# A helical minibinder on CheW

The starting design is a 64-residue minibinder that rests its first and third helices against strands and loops of the chemotaxis protein CheW from Thermosynechococcus. All structures and changes in binding described here are computed, not measured.

Target sequence: MLGAAPSLNHGEGRGGTLRDRPQGAPYLRLFVHDQLTALLPMTEIQQVLVIPPQQLTVIPNMAAVVMGLLNFRNRIVWVLDLAQLLHLDPLEVDTPLLTIAVLQTAKGYLGLALKEVRGIIRLPEGAIQSPVGTVSAALVPYLKGCCHLGEELFFILDGAAIAERSYSSVLTVDVG

Starting binder sequence: GEEERRAEIRKGHRNLLRFMKRHPGQRITLEDAENNPEFREVYDTVRKWGKDISQFSFTPEEVQ

Co-folded model of the target and the binder:
């Protein structure tokens, strides 16, 4: 009896109880630019990097959204400006560090440069609503949806849609 | 043929990765590519990537 079972901690937020398990799917909270705070499903993220922008290999005569190439774990990975992909003002690169979310996509790893990561938020499935009618039509193709938490509106990014549109628009060879 | 095309892509990719390891964070201009064969090879490899490789990332061993 004195070696009381872990059940003494049942329901009190101690390890191994339901109160210790986070509810809902995890999303990375992103500050894309001063214009947009968004969420990106953690299942789509391979890693977040914080590196000097000077570590990118910059290639000339590419679309403005293309920031450069990165050697990530012996892979050559494109890095794109997420703000420009979403039709926002270009990311400012006059800071000492650049934040890059490396997405795992059907077409390989893709680096998305953004202003800041602001932690993790968990959302139940029912929290996500259609973005149609709430956001500009230009953003809808890039979103899984949106949600309200209190008075704040979050846009749920669709990494697969971003990757698809980025490839089709940005990396297709210009055939003369 | 097809095997020669893929071999050329793999060679370009390996050279690009080697370049990036030797020159981390190199900014390449069009003038550099016009005047420096090594920078020109990097630029040409990137352009072939968009034409011949339908992936955002890969290793030389994964080139199809």

From helix 1, His13, Leu16, Leu17 and Met20 gather around CheW's Ile76. Binder Gln26 and Ile28 pair with the backbone of target Val58, while binder Leu30 and Tyr43 meet the target's Pro60–Asn61 loop. From helix 3, Val46 lies against CheW's Ile59 and Trp78, and the binder's tail reaches target Arg75 and Lys107.

## The rim and the hydrophobic center

With L30E and Q55K, the binder is predicted to bind more weakly than the start. Leu30 rested on target Pro60 and Asn61, which glutamate only grazes, and Lys55 gives up the glutamine's contact with target Lys107. Repulsion between the lysines may contribute, but the two mutations cannot be separated.

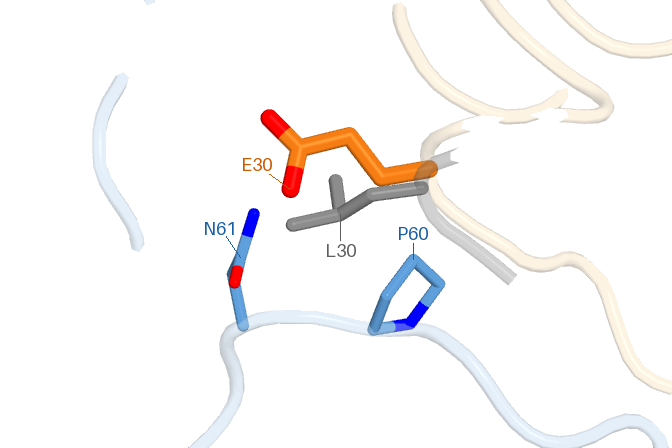
L30E beside target Pro60 and Asn61, with the old side chain gray, the new one orange and target residues blue. The close-ups each come from a single predicted structure, whose polar contacts are dashed; a bond that most other predictions lack is treated as absent in the text.

M20L with W49Y scores far below the start. Met20 spanned target Thr57, Leu69, Leu70, Asn71 and Ile76, and binder Trp49 also covered that isoleucine. The model cannot place the variant reliably, so it is only an inference that the smaller side chains underfill this patch.

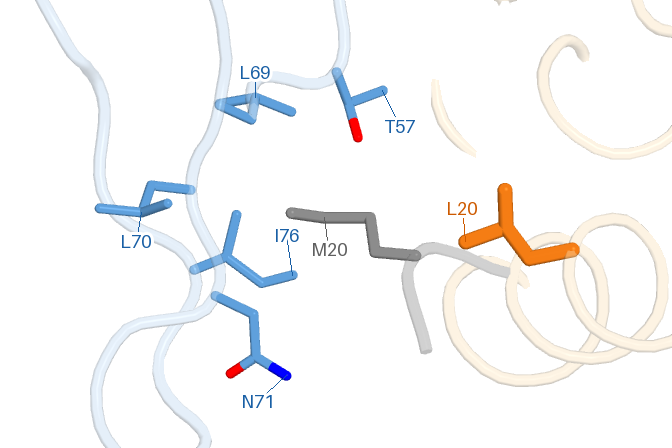
M20L, overlaid on the earlier pose, with target Thr57, Leu69, Leu70, Asn71 and Ile76.

The calculation strongly disfavors V46F with F56Y, and finds no convincing arrangement. Phenylalanine may crowd the valine's place by target Ile59 and Trp78, or the added hydroxyl may sit poorly where Phe56 nestled among target Leu110, Ala163 and Tyr167.

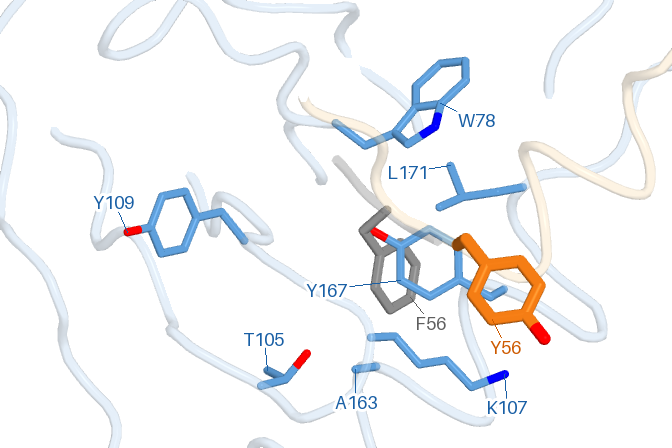
F56Y among target residues including Lys107, Ala163 and Tyr167.

## Helix 3 and the target's loops

L16A with G50A is predicted to bind more tightly and becomes the working design. Ala16 loses most of the leucine's contact with target Leu69 and Ile76. Ala50, however, settles against target Met62 and Leu171 and forms a backbone hydrogen bond to the latter, which glycine hardly reached. A helix-favoring methyl filling a small gap is the likelier source of the gain.

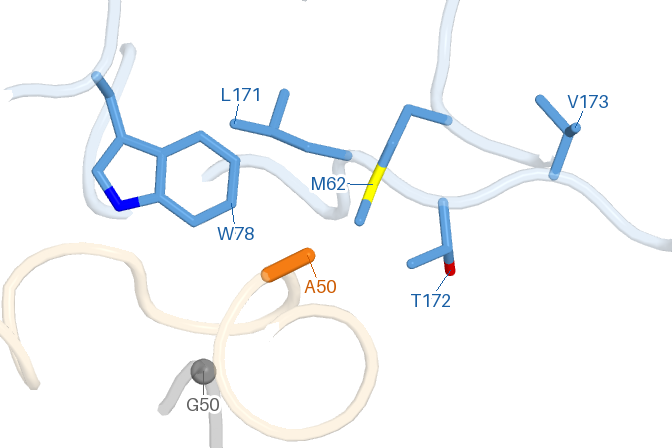
G50A with target Met62, Trp78 and Leu171 to Val173.

Adding L30D and R47K makes the modelled interaction much weaker, with no dependable pose. Arg47 hydrogen-bonded to the backbones of target Asn61 and Val173, a bridge lysine may struggle to make. Aspartate also removes the leucine's nonpolar cover from target Pro60, so either mutation could be responsible.

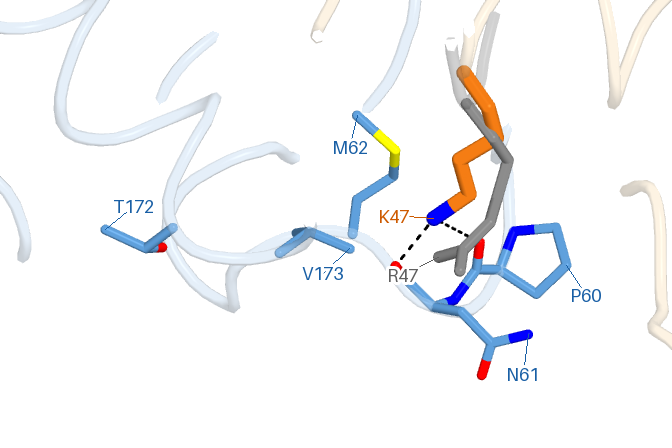
R47K near target Asn61, Met62, Thr172 and Val173.

Y43V alone scores far below the working design. Tyr43 lay against target Ile59 and Pro60 and hydrogen-bonded to the adjacent Asn61. The variant's placement is uncertain, but valine has neither the reach nor the hydroxyl for that job.

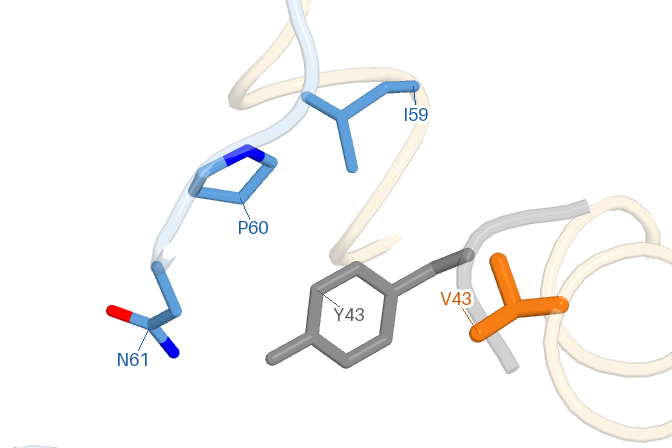
Y43V, overlaid on the earlier pose, with target Ile59, Pro60 and Asn61.

Y43H is much less likely to bind, by the model, and also lacks a settled pose. Histidine offers a ring and hydrogen bonding, so the tyrosine's greater length and nonpolar surface probably matter too.

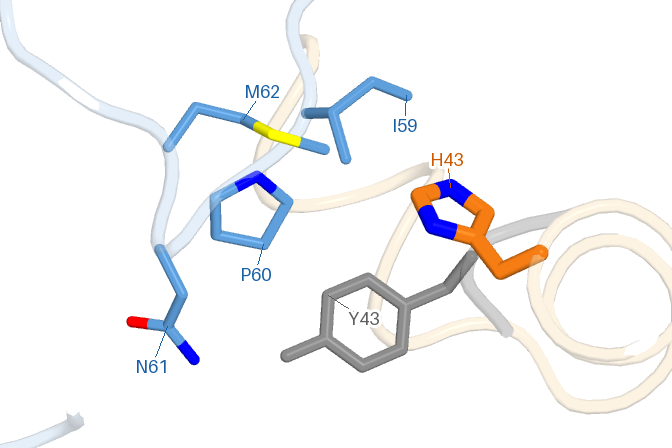
Y43H, overlaid on the earlier pose, with target Ile59 to Met62.

A16L with K51P is favored by the calculation, and both are carried forward. The restored Leu16 again covers target Leu69 and Ile76, while Pro51, like the lysine before it, only skims the target's C-terminal region. The binder shifts: Ala50 makes a backbone hydrogen bond to target Trp78, and binder Ile53 and Ser54 engage target Ile76 as binder His13 draws away. Proline may reshape the end of helix 3, though its effect is not isolated.

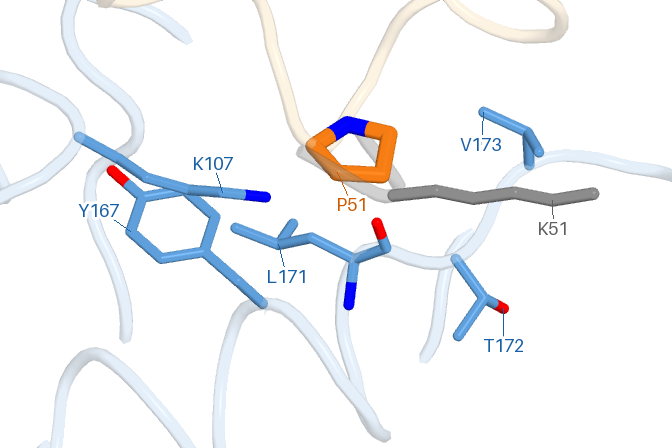
K51P, with the old binder overlaid on the new pose, near target Lys107, Tyr167, Leu171 and Thr172.

Predicted binding falls sharply with R27L and P51N. The variant has no trustworthy pose to inspect. Arg27 leaned on target Val58, and Pro51 restrained the binder's backbone as asparagine cannot; losing either could matter.

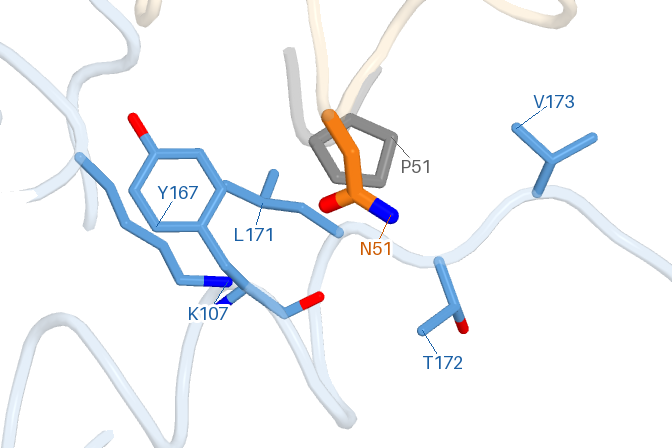
P51N near target Lys107, Tyr167, Leu171 and Thr172.

## Around the target's Ile76 and Asn61

H13A scores above the working design and is kept. Both side chains merely brush target Ile76, so local contacts do not explain the gain. Elsewhere, binder Tyr43, Ala50 and Pro51 gain packing against target Asn61, Trp78 and Tyr167 respectively, although binder Met20 leaves target Ile76. Alanine may steady helix 1 or let the binder seat differently.

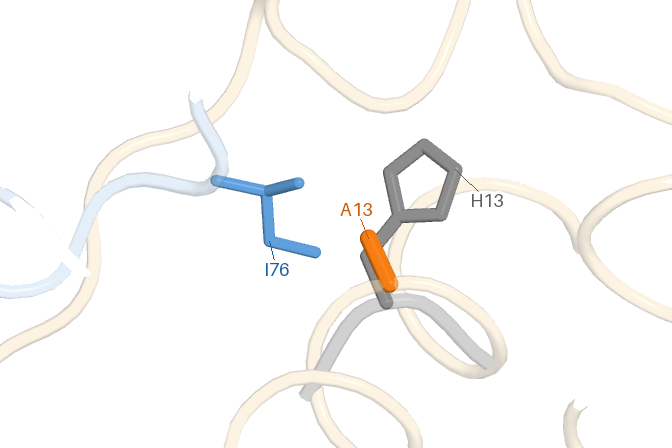
H13A beside target Ile76.

L30E with D52F leaves predicted binding about level and is not adopted. Glu30 exchanges packing on target Pro60 for a hydrogen bond to target Asn61. Phe52 loses the aspartate's salt bridge with target Lys107 and finds no lasting partner. The effects may be small, or may cancel.

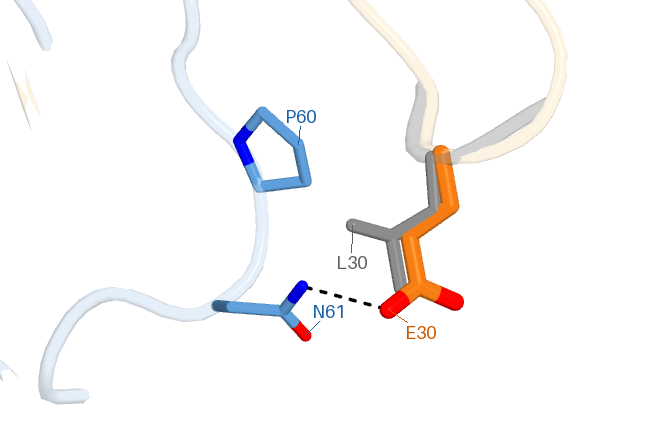
L30E with target Pro60 and Asn61.

The calculation is indifferent to R47M with S54P, so the working design stands. Met47 keeps contact with target Val173 but loses the hydrogen bond to target Asn61. Pro54 trades the serine's bond to the target's Ile76 backbone for packing on target Trp78. In this setting, arginine appears replaceable.

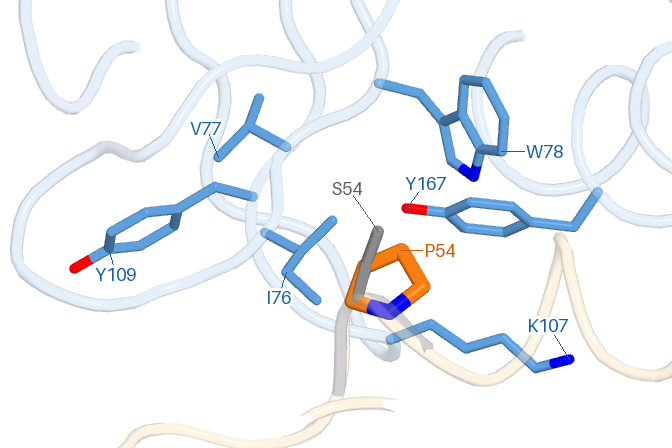
S54P near target Ile76, Val77, Trp78 and Lys107.

D52S with I53V scores about the same and is set aside. The salt bridge to target Lys107 disappears again, suggesting that it adds little. The shorter Val53 still reaches target Ile76, but no longer target Trp78.

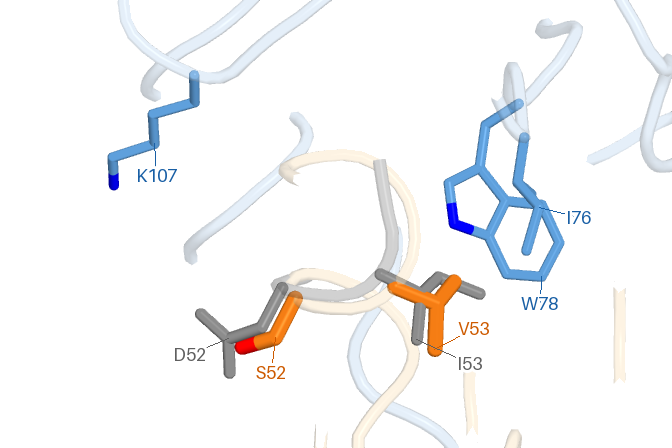
I53V and D52S with target Ile76, Trp78 and Lys107.

## The tail and the edges

K21L with F58N is predicted to bind far more weakly. Binder position 21 makes only glancing contact either way. Phe58 paired its backbone with target Asn74, whereas Asn58 lies against target Arg75 without that bond. The ring may have held the tail in register, though the lysine's loss could also contribute.

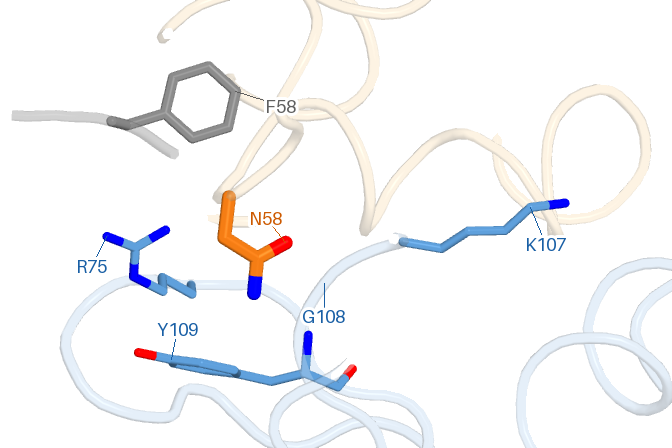
F58N, with the old binder overlaid on the new pose, near target Arg75 and Lys107 to Tyr109.

R27P with V63L makes no appreciable difference to the modelled interaction and is not kept. Pro27 largely withdraws from target Val58, and binder Gln26 loses its backbone bond there. The longer Leu63 reaches target Asn74, perhaps compensating.

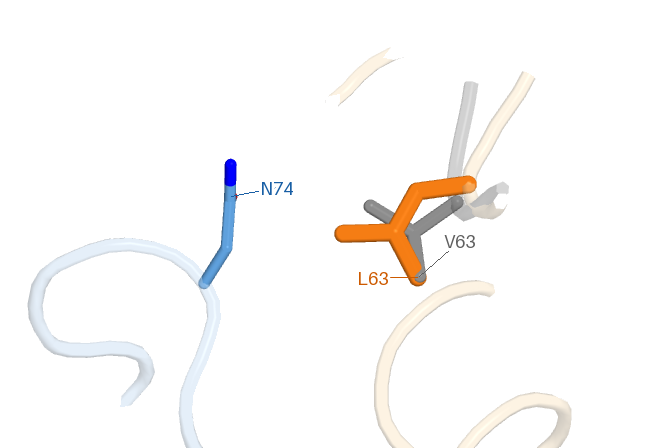
V63L beside target Asn74.

With K48D and F56S, the modelled interaction gets weaker. Neither residue at binder position 48 holds on to CheW. Phe56 by now only skirts target Asn74 and Arg75, and serine in its place hydrogen-bonds to target Trp78. But the pose shifts, separating binder Leu16 from target Leu69 and breaking the bond from binder Ala50 to target Trp78, which may outweigh the gain.

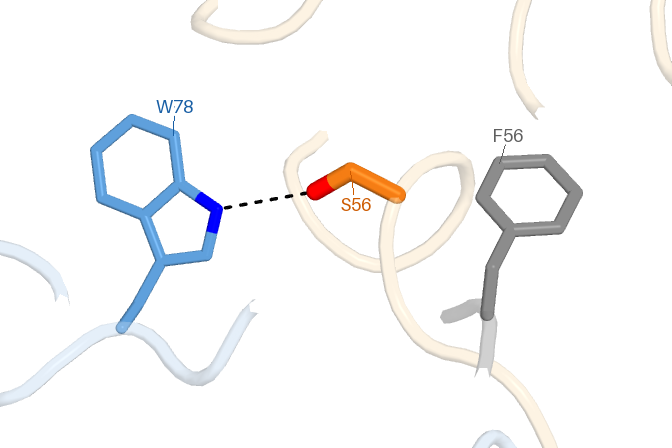
F56S, with the old binder overlaid on the new pose, beside target Trp78.

Q55S scores level with the working design, which stays. Gln55 both rested on target Lys107 and paired with its backbone. Serine still hydrogen-bonds to that backbone, so the longer side chain seems dispensable.

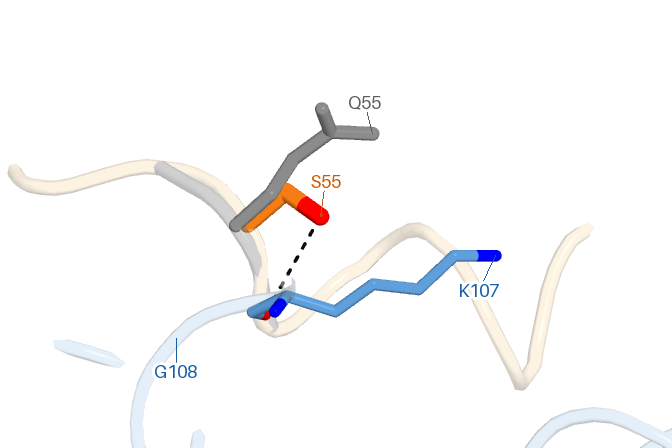
Q55S with target Lys107 and Gly108.

L30S is about as likely to bind, by the model, and is not retained. Like the earlier glutamate in this working design, serine swaps contact with target Pro60 for a hydrogen bond to target Asn61, apparently an even trade.

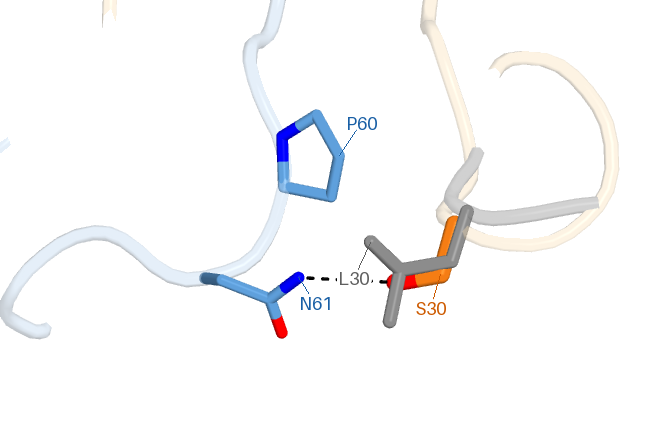
L30S with target Pro60 and Asn61.

## The whole interface

The best design of the series carries H13A, G50A and K51P, with Leu16 restored. It scores far above the start, and its interface is predicted with confidence.

Final binder sequence: GEEERRAEIRKGARNLLRFMKRHPGQRITLEDAENNPEFREVYDTVRKWAPDISQFSFTPEEVQ

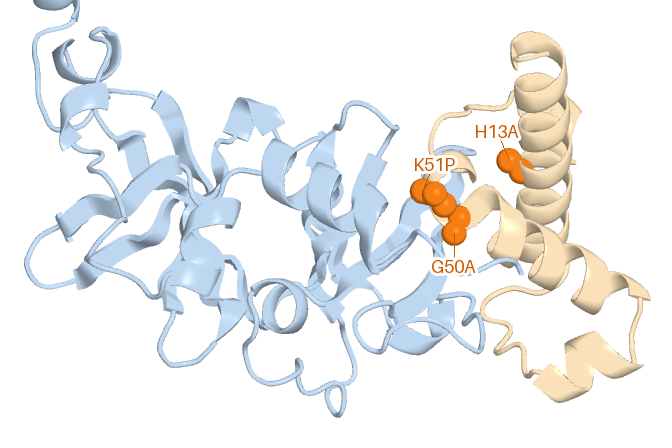
The final complex, with CheW pale blue, the binder pale orange and side chains that differ from the start as orange spheres.

The predictions favor a nonpolar face on helix 1, with Leu16, Leu17 and Met20 over the target's Leu69–Ile76 stretch and alanine at binder position 13. On helix 3, they favor Tyr43 against target Pro60 and Asn61, and compact Val46 and Ala50 beside target Trp78, followed by the binder's rigid Pro51. Of these preferences, only those at 13 and 43 rest on single mutations. Backbone hydrogen bonds secure the edges, from binder positions 26 and 28 to target Val58, from 55 to target Lys107, and from 58 to target Asn74.

In the final setting, binder positions 30, 47, 52 and 55 tolerate some variety. The calculation argues against shortening Tyr43 and, less certainly because the mutations came in pairs, against shrinking Met20 or Trp49, enlarging Val46, or making Pro51, Phe56 or Phe58 more polar.